# Side-chain edits at the interface of an antibody Fv and a Piscirickettsiaceae toxin

The target is a toxin from Piscirickettsiaceae: MREIVLTKEAENDLEKIARYTIENFGLVQAEKYYFGLSNAFDTLAQYPDLGLNCTSLKPDLSRFVYQYHTIYFTSDLCCLKVYRVLSQKQDPLRQFSE

The starting Fv, with each chain numbered sequentially: VH: EVQLLESGGGVVQPGGSLRLSCAASGFIFIFYGMNWVRQAPGRGLEWVSAISQANNAKYYADSVKGRFTISRDNSKNTLYLQMNSLRAEDTAVYYCAKMDPVPYSDDYYITIEYWGQGTLVTVSS VL: DIVMTQSPLSLPVTPGEPASISCRSSQSLLDSDGVNYLDWYLQKPGQSPQLLIYLASNRASGVPDRFSGSGSGTDFTLKISRVEAEDVGVYYCMQDLEYPYTFGQGTRLEIK

Computed backbone of the complex, before any changes:
Amino acid sequence: MREIVLTKEAENDLEKIARYTIENFGLVQAEKYYFGLSNAFDTLAQYPDLGLNCTSLKPDLSRFVYQYHTIYFTSDLCCLKVYRVLSQKQDPLRQFSE
Amino acid sequence: EVQLLESGGGVVQPGGSLRLSCAASGFIFIFYGMNWVRQAPGRGLEWVSAISQANNAKYYADSVKGRFTISRDNSKNTLYLQMNSLRAEDTAVYYCAKMDPVPYSDDYYITIEYWGQGTLVTVSS
Amino acid sequence: DIVMTQSPLSLPVTPGEPASISCRSSQSLLDSDGVNYLDWYLQKPGQSPQLLIYLASNRASGVPDRFSGSGSGTDFTLKISRVEAEDVGVYYCMQDLEYPYTFGQGTRLEIK
């Protein structure tokens, strides 16, 4: 299984998700959602081809939808690199066009 | 109130092993990344290892990669550092440090904000 | 790895006078989100490090307004407008843009 690597932006995204889910759904649901999201990372580290190609945003970029969020990542033999974890209401073109 | 209490430091011979613990309280442990930072006597700070929220990712400085293993027990609110194949240059005070959200431009970012008191590891013959 | 270089390494200061510490990185710390991932820490004698400035220019909670940070990209500065006796210690810059996180060598501020 590949090592998982998060960009600084992805770490910041996860903090925002935790805060949002706590504020809107409470601690029990936030913890459950967060564990589910963590398991999605493990799944992608083992099976990165489950992601859909989105190289129009960035070379070799893939995406995977987990409930209300999309995980944007690249993979190679050693590593799964998570670039962003964006809500489905966010515009990925703005997040990657810079 | 955030509290980080390191333990498990001591004197060990070169090639030996030691496990550091950091007991955390005052926050919801699973939501935050945790770090180990060390400081050799009379020297500057050196980042050693990090573990992301929940247990999603682990990172190591090149000087410790393959010898040290970071882990966390989210049910016990405890961070660990398993140190194997210890060398004299690993002699340091080891700090447990918590990632914390900081506000900037209507958004939140993560940085290291809270530090424990440190635990001393001495590697000598 | 991103190398962080501080100057000066030793900074004797008369109380009430200003102090300035420089930090340079081997790579830009300005990310695509427009944020500089550069923090400043103070380690007072016998204490653990404490956060002073985050993201180049923002004072952490409880930090006096005589401390200010500035800079962008590869060049950053910490300023103390009027040094007080309690400001004695070692100041570190740190980048947390990418792993491994790296610190500058430290600047020892002393009262002369």

All structures and changes in binding are computed predictions, not laboratory measurements.

## Heavy-chain contacts across the CDRs

Following heavy-chain D107->S, predicted binding to the target is reduced. In the starting design, which serves as the reference, this CDR-H3 aspartate lies against target K16 and forms a salt bridge with it. Serine has no charge to offer, which may account for the decline, although the mutant cannot be placed reliably on the target.

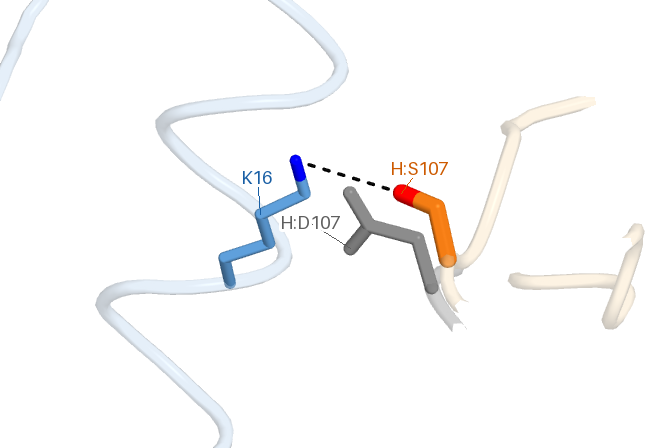
Heavy-chain D107->S beside target K16, with the old side chain in gray, the new one in orange and the target in blue. Here and below, any dashes link polar atoms that lie close in one sampled model; only those that persist from model to model count as bonds in the text.

For the heavy-chain F31->G/T111->S mutant, the modelled strength of binding shrinks. Heavy-chain F31 in CDR-H1 rests on target A18, I22, A30, E31 and Y34, whereas heavy-chain T111 in CDR-H3 only grazes target K8. Removing the ring from this largely nonpolar surface is the likelier cause, but the edits are not separated and the mutant's pose is uncertain.

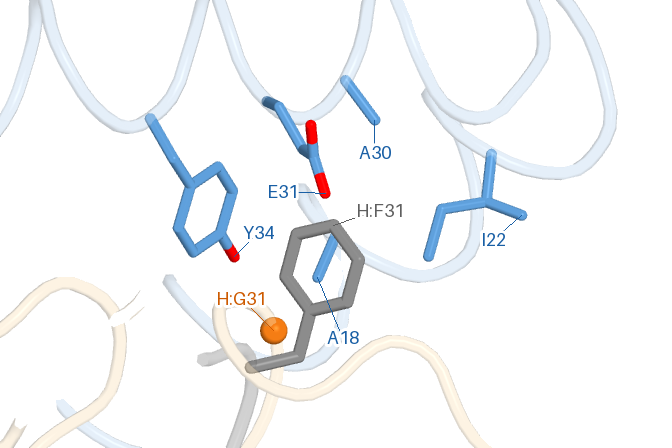
Heavy-chain F31->G among target A18, I22, A30, E31 and Y34.

With the reference as the baseline, heavy-chain Y59->V lowers predicted affinity. This CDR-H2 tyrosine meets a target strand, packing against V5 and hydrogen bonding to the backbone of L6. The mutant has no dependable pose, but a short, nonpolar valine probably cannot reproduce that arrangement. The starting design remains the reference.

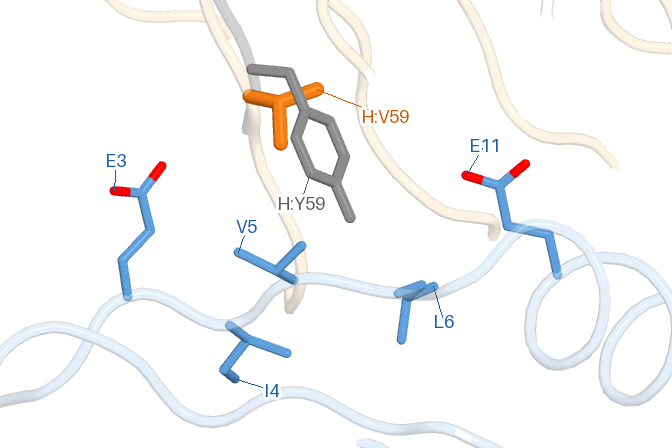
Heavy-chain Y59->V alongside target E3, I4, V5, L6 and E11.

## CDR-H2 against the target's helices and strand

As for heavy-chain N56->F, the Fv is predicted to bind better. The asparagine hydrogen bonds to target S38 and contacts S38 and F41. Phenylalanine gives up the hydrogen bond but extends the packing to target L14, Y34 and L37, suggesting that covering this hydrophobic patch is worth more than the polar contact. Elsewhere, heavy-chain F31 gains target L27, while heavy-chain Q53 and D107 stop packing against target L14 and K16, respectively. This mutant becomes the reference.

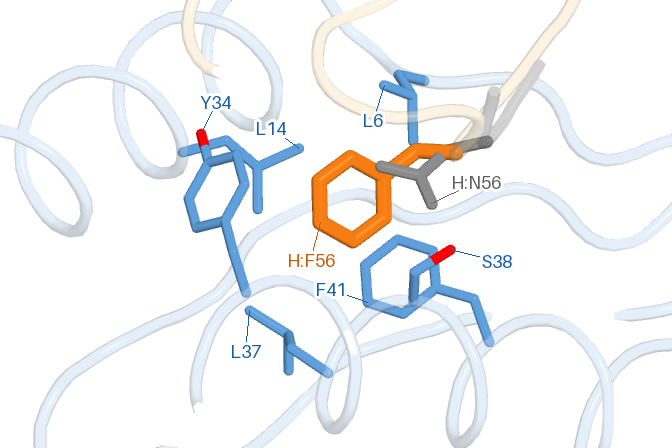
Heavy-chain N56->F with target L6, L14, Y34, L37, S38 and F41.

Following heavy-chain Y59->F, computed binding is sharply reduced, and the edit is dropped. The ring is kept and only the hydroxyl is removed, yet the Fv no longer takes up a well-defined position. The hydrogen bond to the backbone of target L6 therefore appears important, and an aromatic ring near target V5 seems insufficient alone.

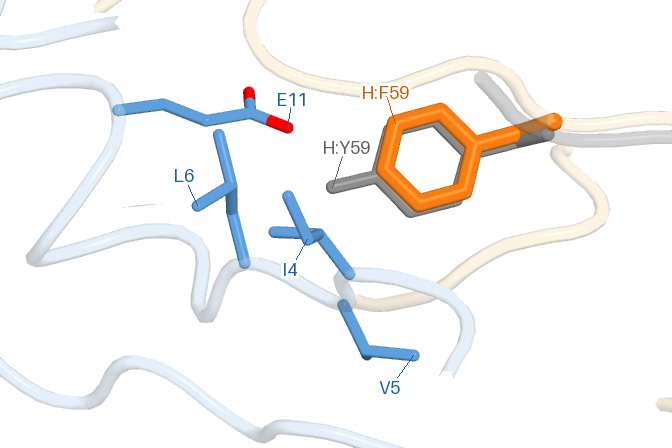
Heavy-chain Y59->F next to target I4, V5, L6 and E11.

## CDR-H1 and neighbouring CDR-H2 positions

For the heavy-chain I28->L/I30->E mutant, the predicted strength of binding grows. Leucine keeps the isoleucine's contact with target L27, while heavy-chain position 30 shifts its packing from target F35 to E31. That brings like charges together, which would ordinarily be a cost. The new packing may outweigh it, or the leucine may fit better; neither edit can be credited alone. Both enter the reference.

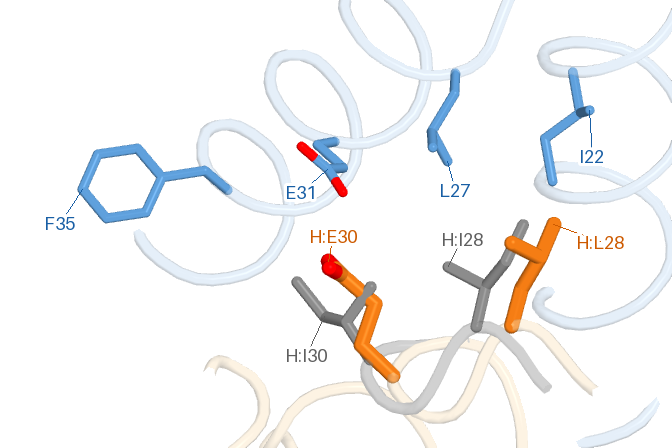
Heavy-chain I28->L/I30->E with target I22, L27, E31 and F35.

Relative to this reference, heavy-chain F31->M/Q53->L/F56->W greatly lowers expected affinity. The edits replace the ring lying on target A18, I22 and their neighbours, remove the glutamine that hydrogen bonds to the backbone of target E11, and enlarge the ring beside target L37 and F41. Any of these could be responsible, and the modelled complex is too uncertain to distinguish them. None is kept.

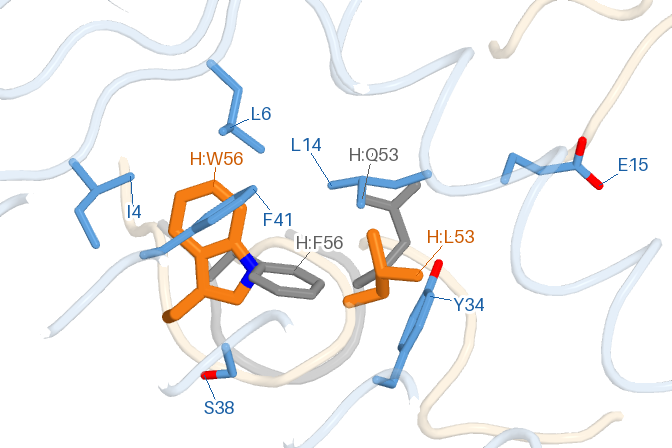
Heavy-chain Q53->L and F56->W, laid onto the reference pose, with target L6, L14, E15, Y34, S38 and F41.

As for heavy-chain E30->D, the Fv ends up binding far worse in the prediction. Aspartate stays close to the negative charge of target E31 but, being a methylene shorter, no longer packs against it. It plausibly pays for the repulsion without the compensating contact, and glutamate is retained.

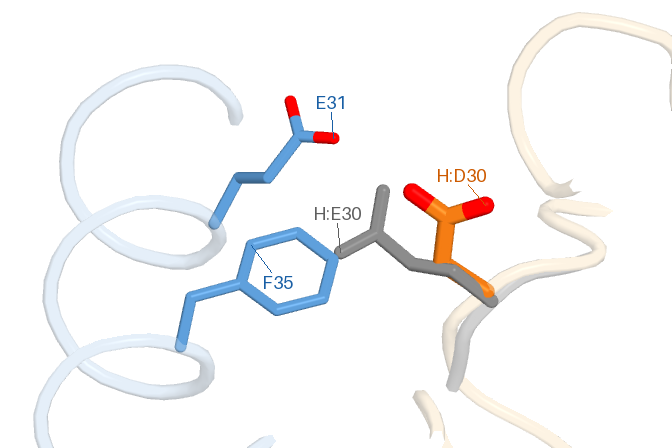
Heavy-chain E30->D near target E31 and F35.

Following heavy-chain G33->V, predicted binding is enhanced. The glycine makes no consistent target contact, and valine only brushes target E11. Heavy-chain Q53 regains target L14, while heavy-chain A57 loses its contact with target L6. These small shifts do not clearly explain the gain, though valine may restrict the flexibility of CDR-H1. The edit is carried forward.

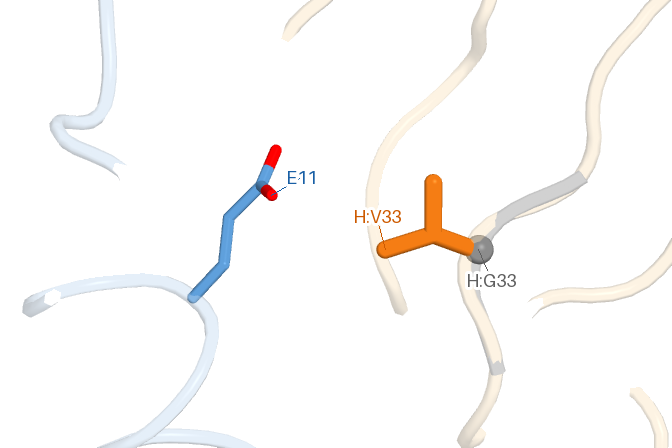
Heavy-chain G33->V and target E11.

For the heavy-chain E30->N mutant, the computed strength of binding shrinks markedly. Asparagine removes the like-charge pairing but scarcely reaches target E31, and a backbone hydrogen bond from light-chain D96 to target K8 also disappears. Together with the aspartate result, this suggests that reach matters more than charge here. The reference is unchanged.

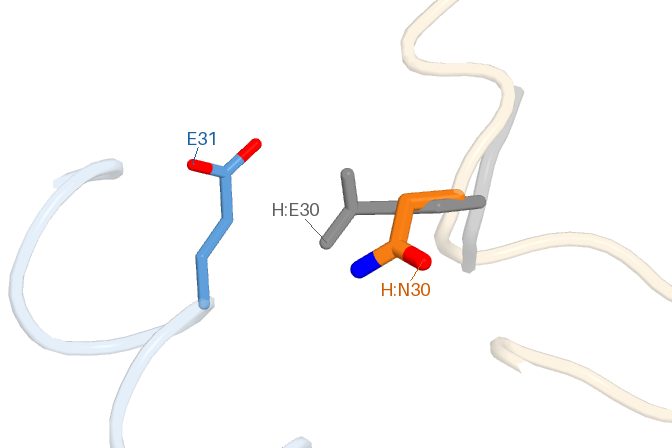
Heavy-chain E30->N and target E31.

## CDR-H3 and the surrounding loops

With the reference as the baseline, heavy-chain P101->S lowers modelled affinity and is not kept. Serine packs against target E15 as proline does, and heavy-chain D107 even recovers its packing with target K16, so the contacts do not account for the decline. Proline may help by holding CDR-H3 in shape.

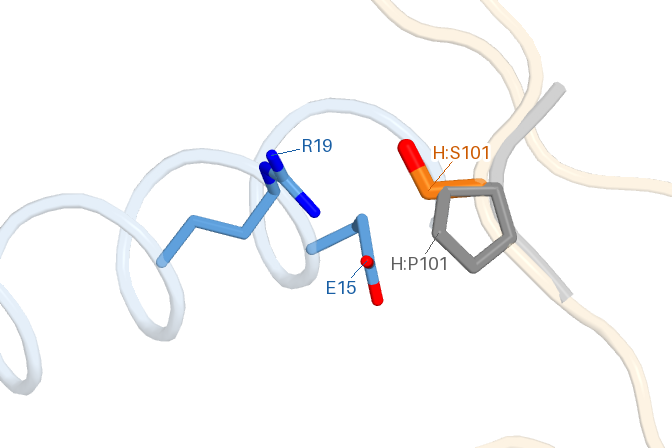
Heavy-chain P101->S beside target E15 and R19.

As for heavy-chain I110->H, the Fv is expected to bind worse. The isoleucine packs against target E11 and E15 while its backbone hydrogen bonds to target K8 and N12. Histidine still bonds to both and contacts target E15, but loses E11. Heavy-chain P101 also loses target E15, and light-chain Y101 its hydrogen bond to target E11. A polar ring seems to fit this site less well than a branched aliphatic side chain, so isoleucine stays.

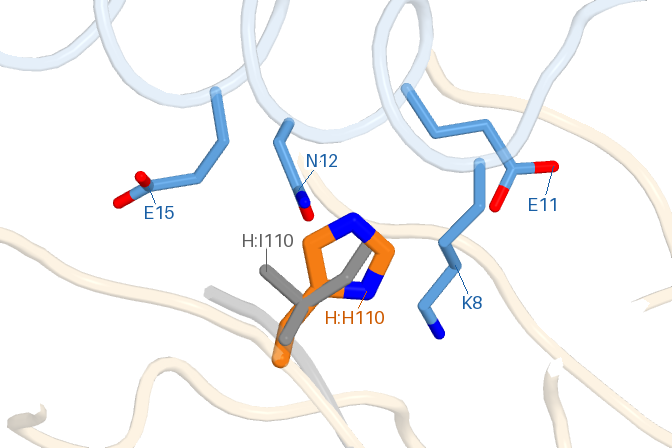
Heavy-chain I110->H among target K8, E11, N12 and E15.

Following heavy-chain F56->Y/Y59->I together with light-chain S32->T, predicted binding is greatly reduced, and no reliable pose emerges. The heavy-chain edits add a hydroxyl at the hydrophobic patch around target L37 and F41 and remove the tyrosine that bonds to target L6. Light-chain S32 in CDR-L1 has only marginal contact with target E9. Earlier mutants make the loss of heavy-chain Y59 a plausible cause, leaving the other edits' effects unresolved. All are discarded.

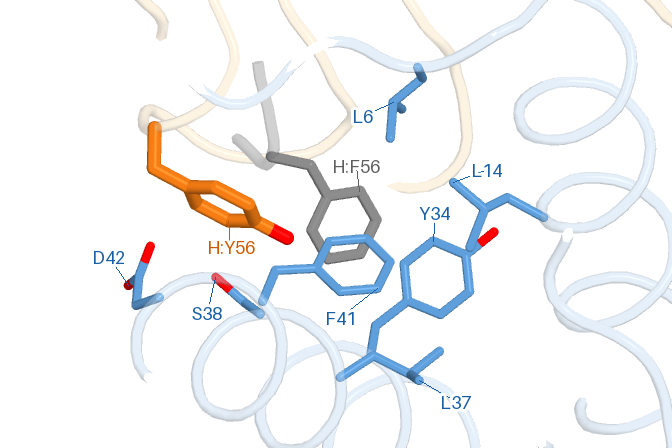
Heavy-chain F56->Y, laid onto the reference pose, with target L14, Y34, L37, S38, F41 and D42.

For the heavy-chain M99->K/I110->L mutant, the modelled strength of binding grows. In CDR-H3, a methionine that hardly meets target K8 gives way to a lysine that forms a salt bridge with target E11. Leucine packs against target E11, N12 and E15, without the isoleucine's backbone hydrogen bonds.

Heavy-chain A54 and A57 gain contacts with target Y34 and L6, respectively, and heavy-chain Q53 loses target L14. Light-chain D96 gives up its salt bridge with target K8, and light-chain Y101 its hydrogen bond to target E11. The new charge pair is an attractive explanation for the net gain, but it is not tested apart from the leucine. Both edits join the reference.

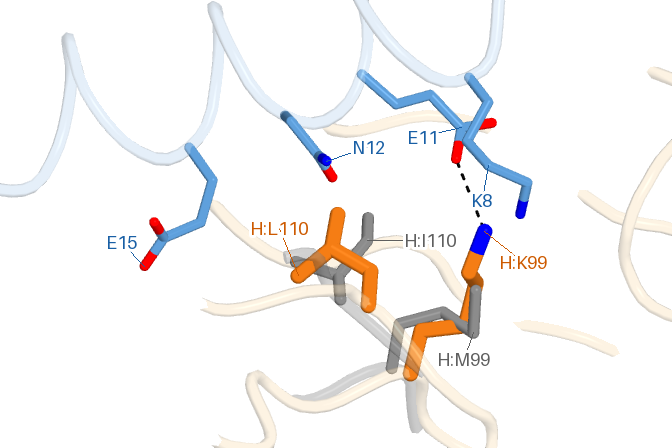
Heavy-chain M99->K/I110->L with target K8, E11, N12 and E15.

## The helical surfaces around target E31 and N12

Against the updated reference, heavy-chain E30->Y/Y109->F combined with light-chain D96->S raises predicted affinity. The new tyrosine keeps the packing with target E31, adds target Y34 and removes the like-charge pairing. Heavy-chain position 109 only skims target N12 with either ring, and light-chain position 96 in CDR-L3 goes from a faint contact with target K8 to no steady contact. The contacts point to heavy-chain Y30, although no mutant isolates it. All three edits are carried forward.

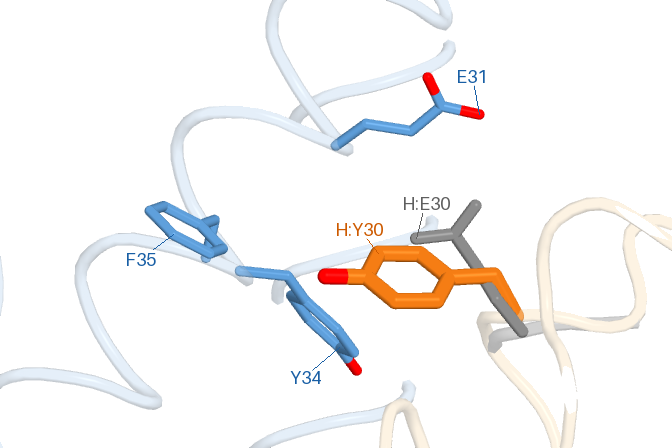
Heavy-chain E30->Y beside target E31, Y34 and F35.

As for heavy-chain Y30->I/A54->V, the Fv is computed to bind worse. Isoleucine returns to target F35 and leaves E31 and Y34. In CDR-H2, valine packs against target Y34 and F35, where alanine only just reaches Y34. Heavy-chain Q53 and light-chain Y99 gain packing with target L14 and E11, respectively. These additions may not make up for the lost tyrosine, or the valine may carry its own cost. Neither edit is kept.

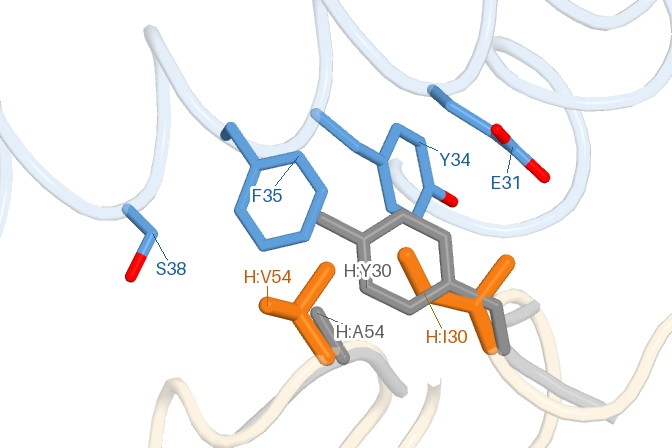
Heavy-chain Y30->I/A54->V with target E31, Y34, F35 and S38.

Following heavy-chain F109->W, predicted binding is essentially unaltered. The larger ring lies against target K8 and N12, whereas phenylalanine makes only glancing contact with N12. Heavy-chain L110 meanwhile loses its own contact with target N12, so the changes may offset each other. The reference keeps phenylalanine.

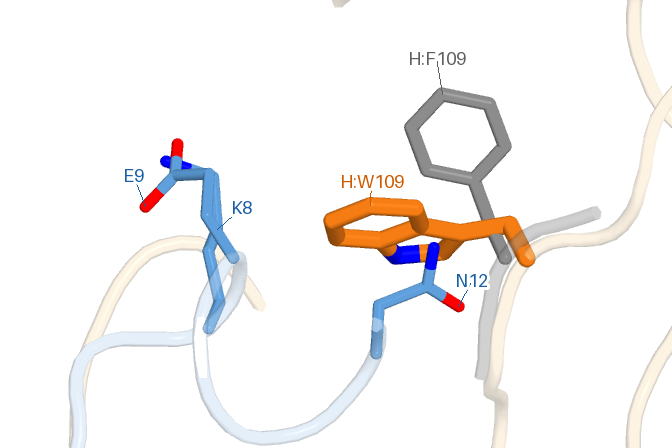
Heavy-chain F109->W near target K8, E9 and N12.

For the heavy-chain L110->P mutant, the expected strength of binding shrinks. Proline retains target N12 but loses E11 and E15, while light-chain L97 gains a contact with target K8. The compact ring probably cannot span this helical face as leucine does, and it may also distort the loop. The edit is not adopted.

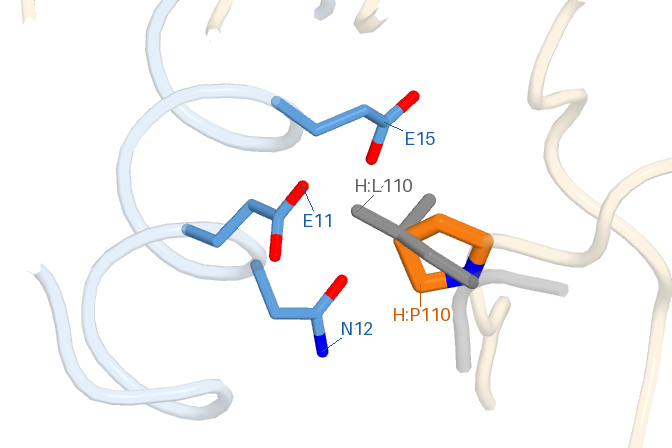
Heavy-chain L110->P with target E11, N12 and E15.

## The interface as a whole

The best design carries heavy-chain I28->L/I30->Y/G33->V/N56->F/M99->K/Y109->F/I110->L and light-chain D96->S. It is predicted to bind far better than the starting Fv, and its interface is modelled with confidence.

Its sequence is: VH: EVQLLESGGGVVQPGGSLRLSCAASGFLFYFYVMNWVRQAPGRGLEWVSAISQANFAKYYADSVKGRFTISRDNSKNTLYLQMNSLRAEDTAVYYCAKKDPVPYSDDYFLTIEYWGQGTLVTVSS VL: DIVMTQSPLSLPVTPGEPASISCRSSQSLLDSDGVNYLDWYLQKPGQSPQLLIYLASNRASGVPDRFSGSGSGTDFTLKISRVEAEDVGVYYCMQSLEYPYTFGQGTRLEIK

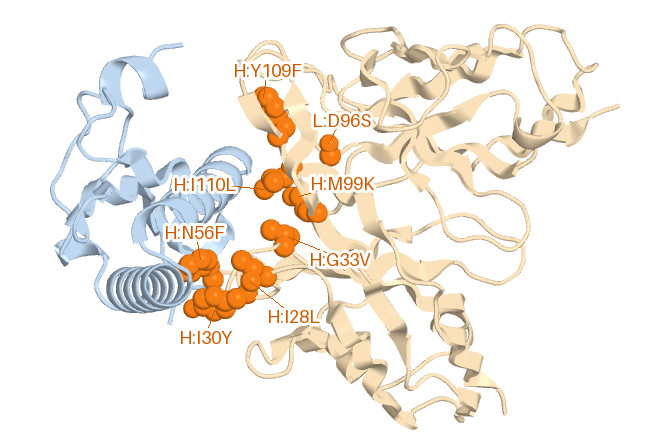
The whole final complex, with the target in pale blue, the Fv in pale orange and the side chains that differ from the start as orange spheres.

The predictions favor aromatic side chains on the target's nonpolar helical surfaces: heavy-chain F31 over target A18, I22, L27 and A30, and heavy-chain F56 over target L14, Y34, L37 and F41. Heavy-chain position 30 appears to need enough reach to pack against target E31, as glutamate and tyrosine do. At the target strand, the preference is for heavy-chain Y59, with its hydrogen bond to the backbone of target L6.

Along the helix bearing target E11, the favored combination has complementary charges, with heavy-chain K99 opposite target E11 and heavy-chain D107 opposite target K16. It also has valine at heavy-chain position 33, proline at 101 and a branched aliphatic residue at 110 that spans target E11 and E15. Heavy-chain Q53 and light-chain Y99 add hydrogen bonds to target E11, and light-chain D31 pairs with target K8, though these contacts are not tested individually.

On the heavy chain, the predictions argue against replacing Y59, even with phenylalanine, and against aspartate or asparagine at position 30, serine at 101 or 107, and histidine or proline at 110. Removing the ring of heavy-chain F31 also looks unfavorable, although that evidence comes only from combined edits.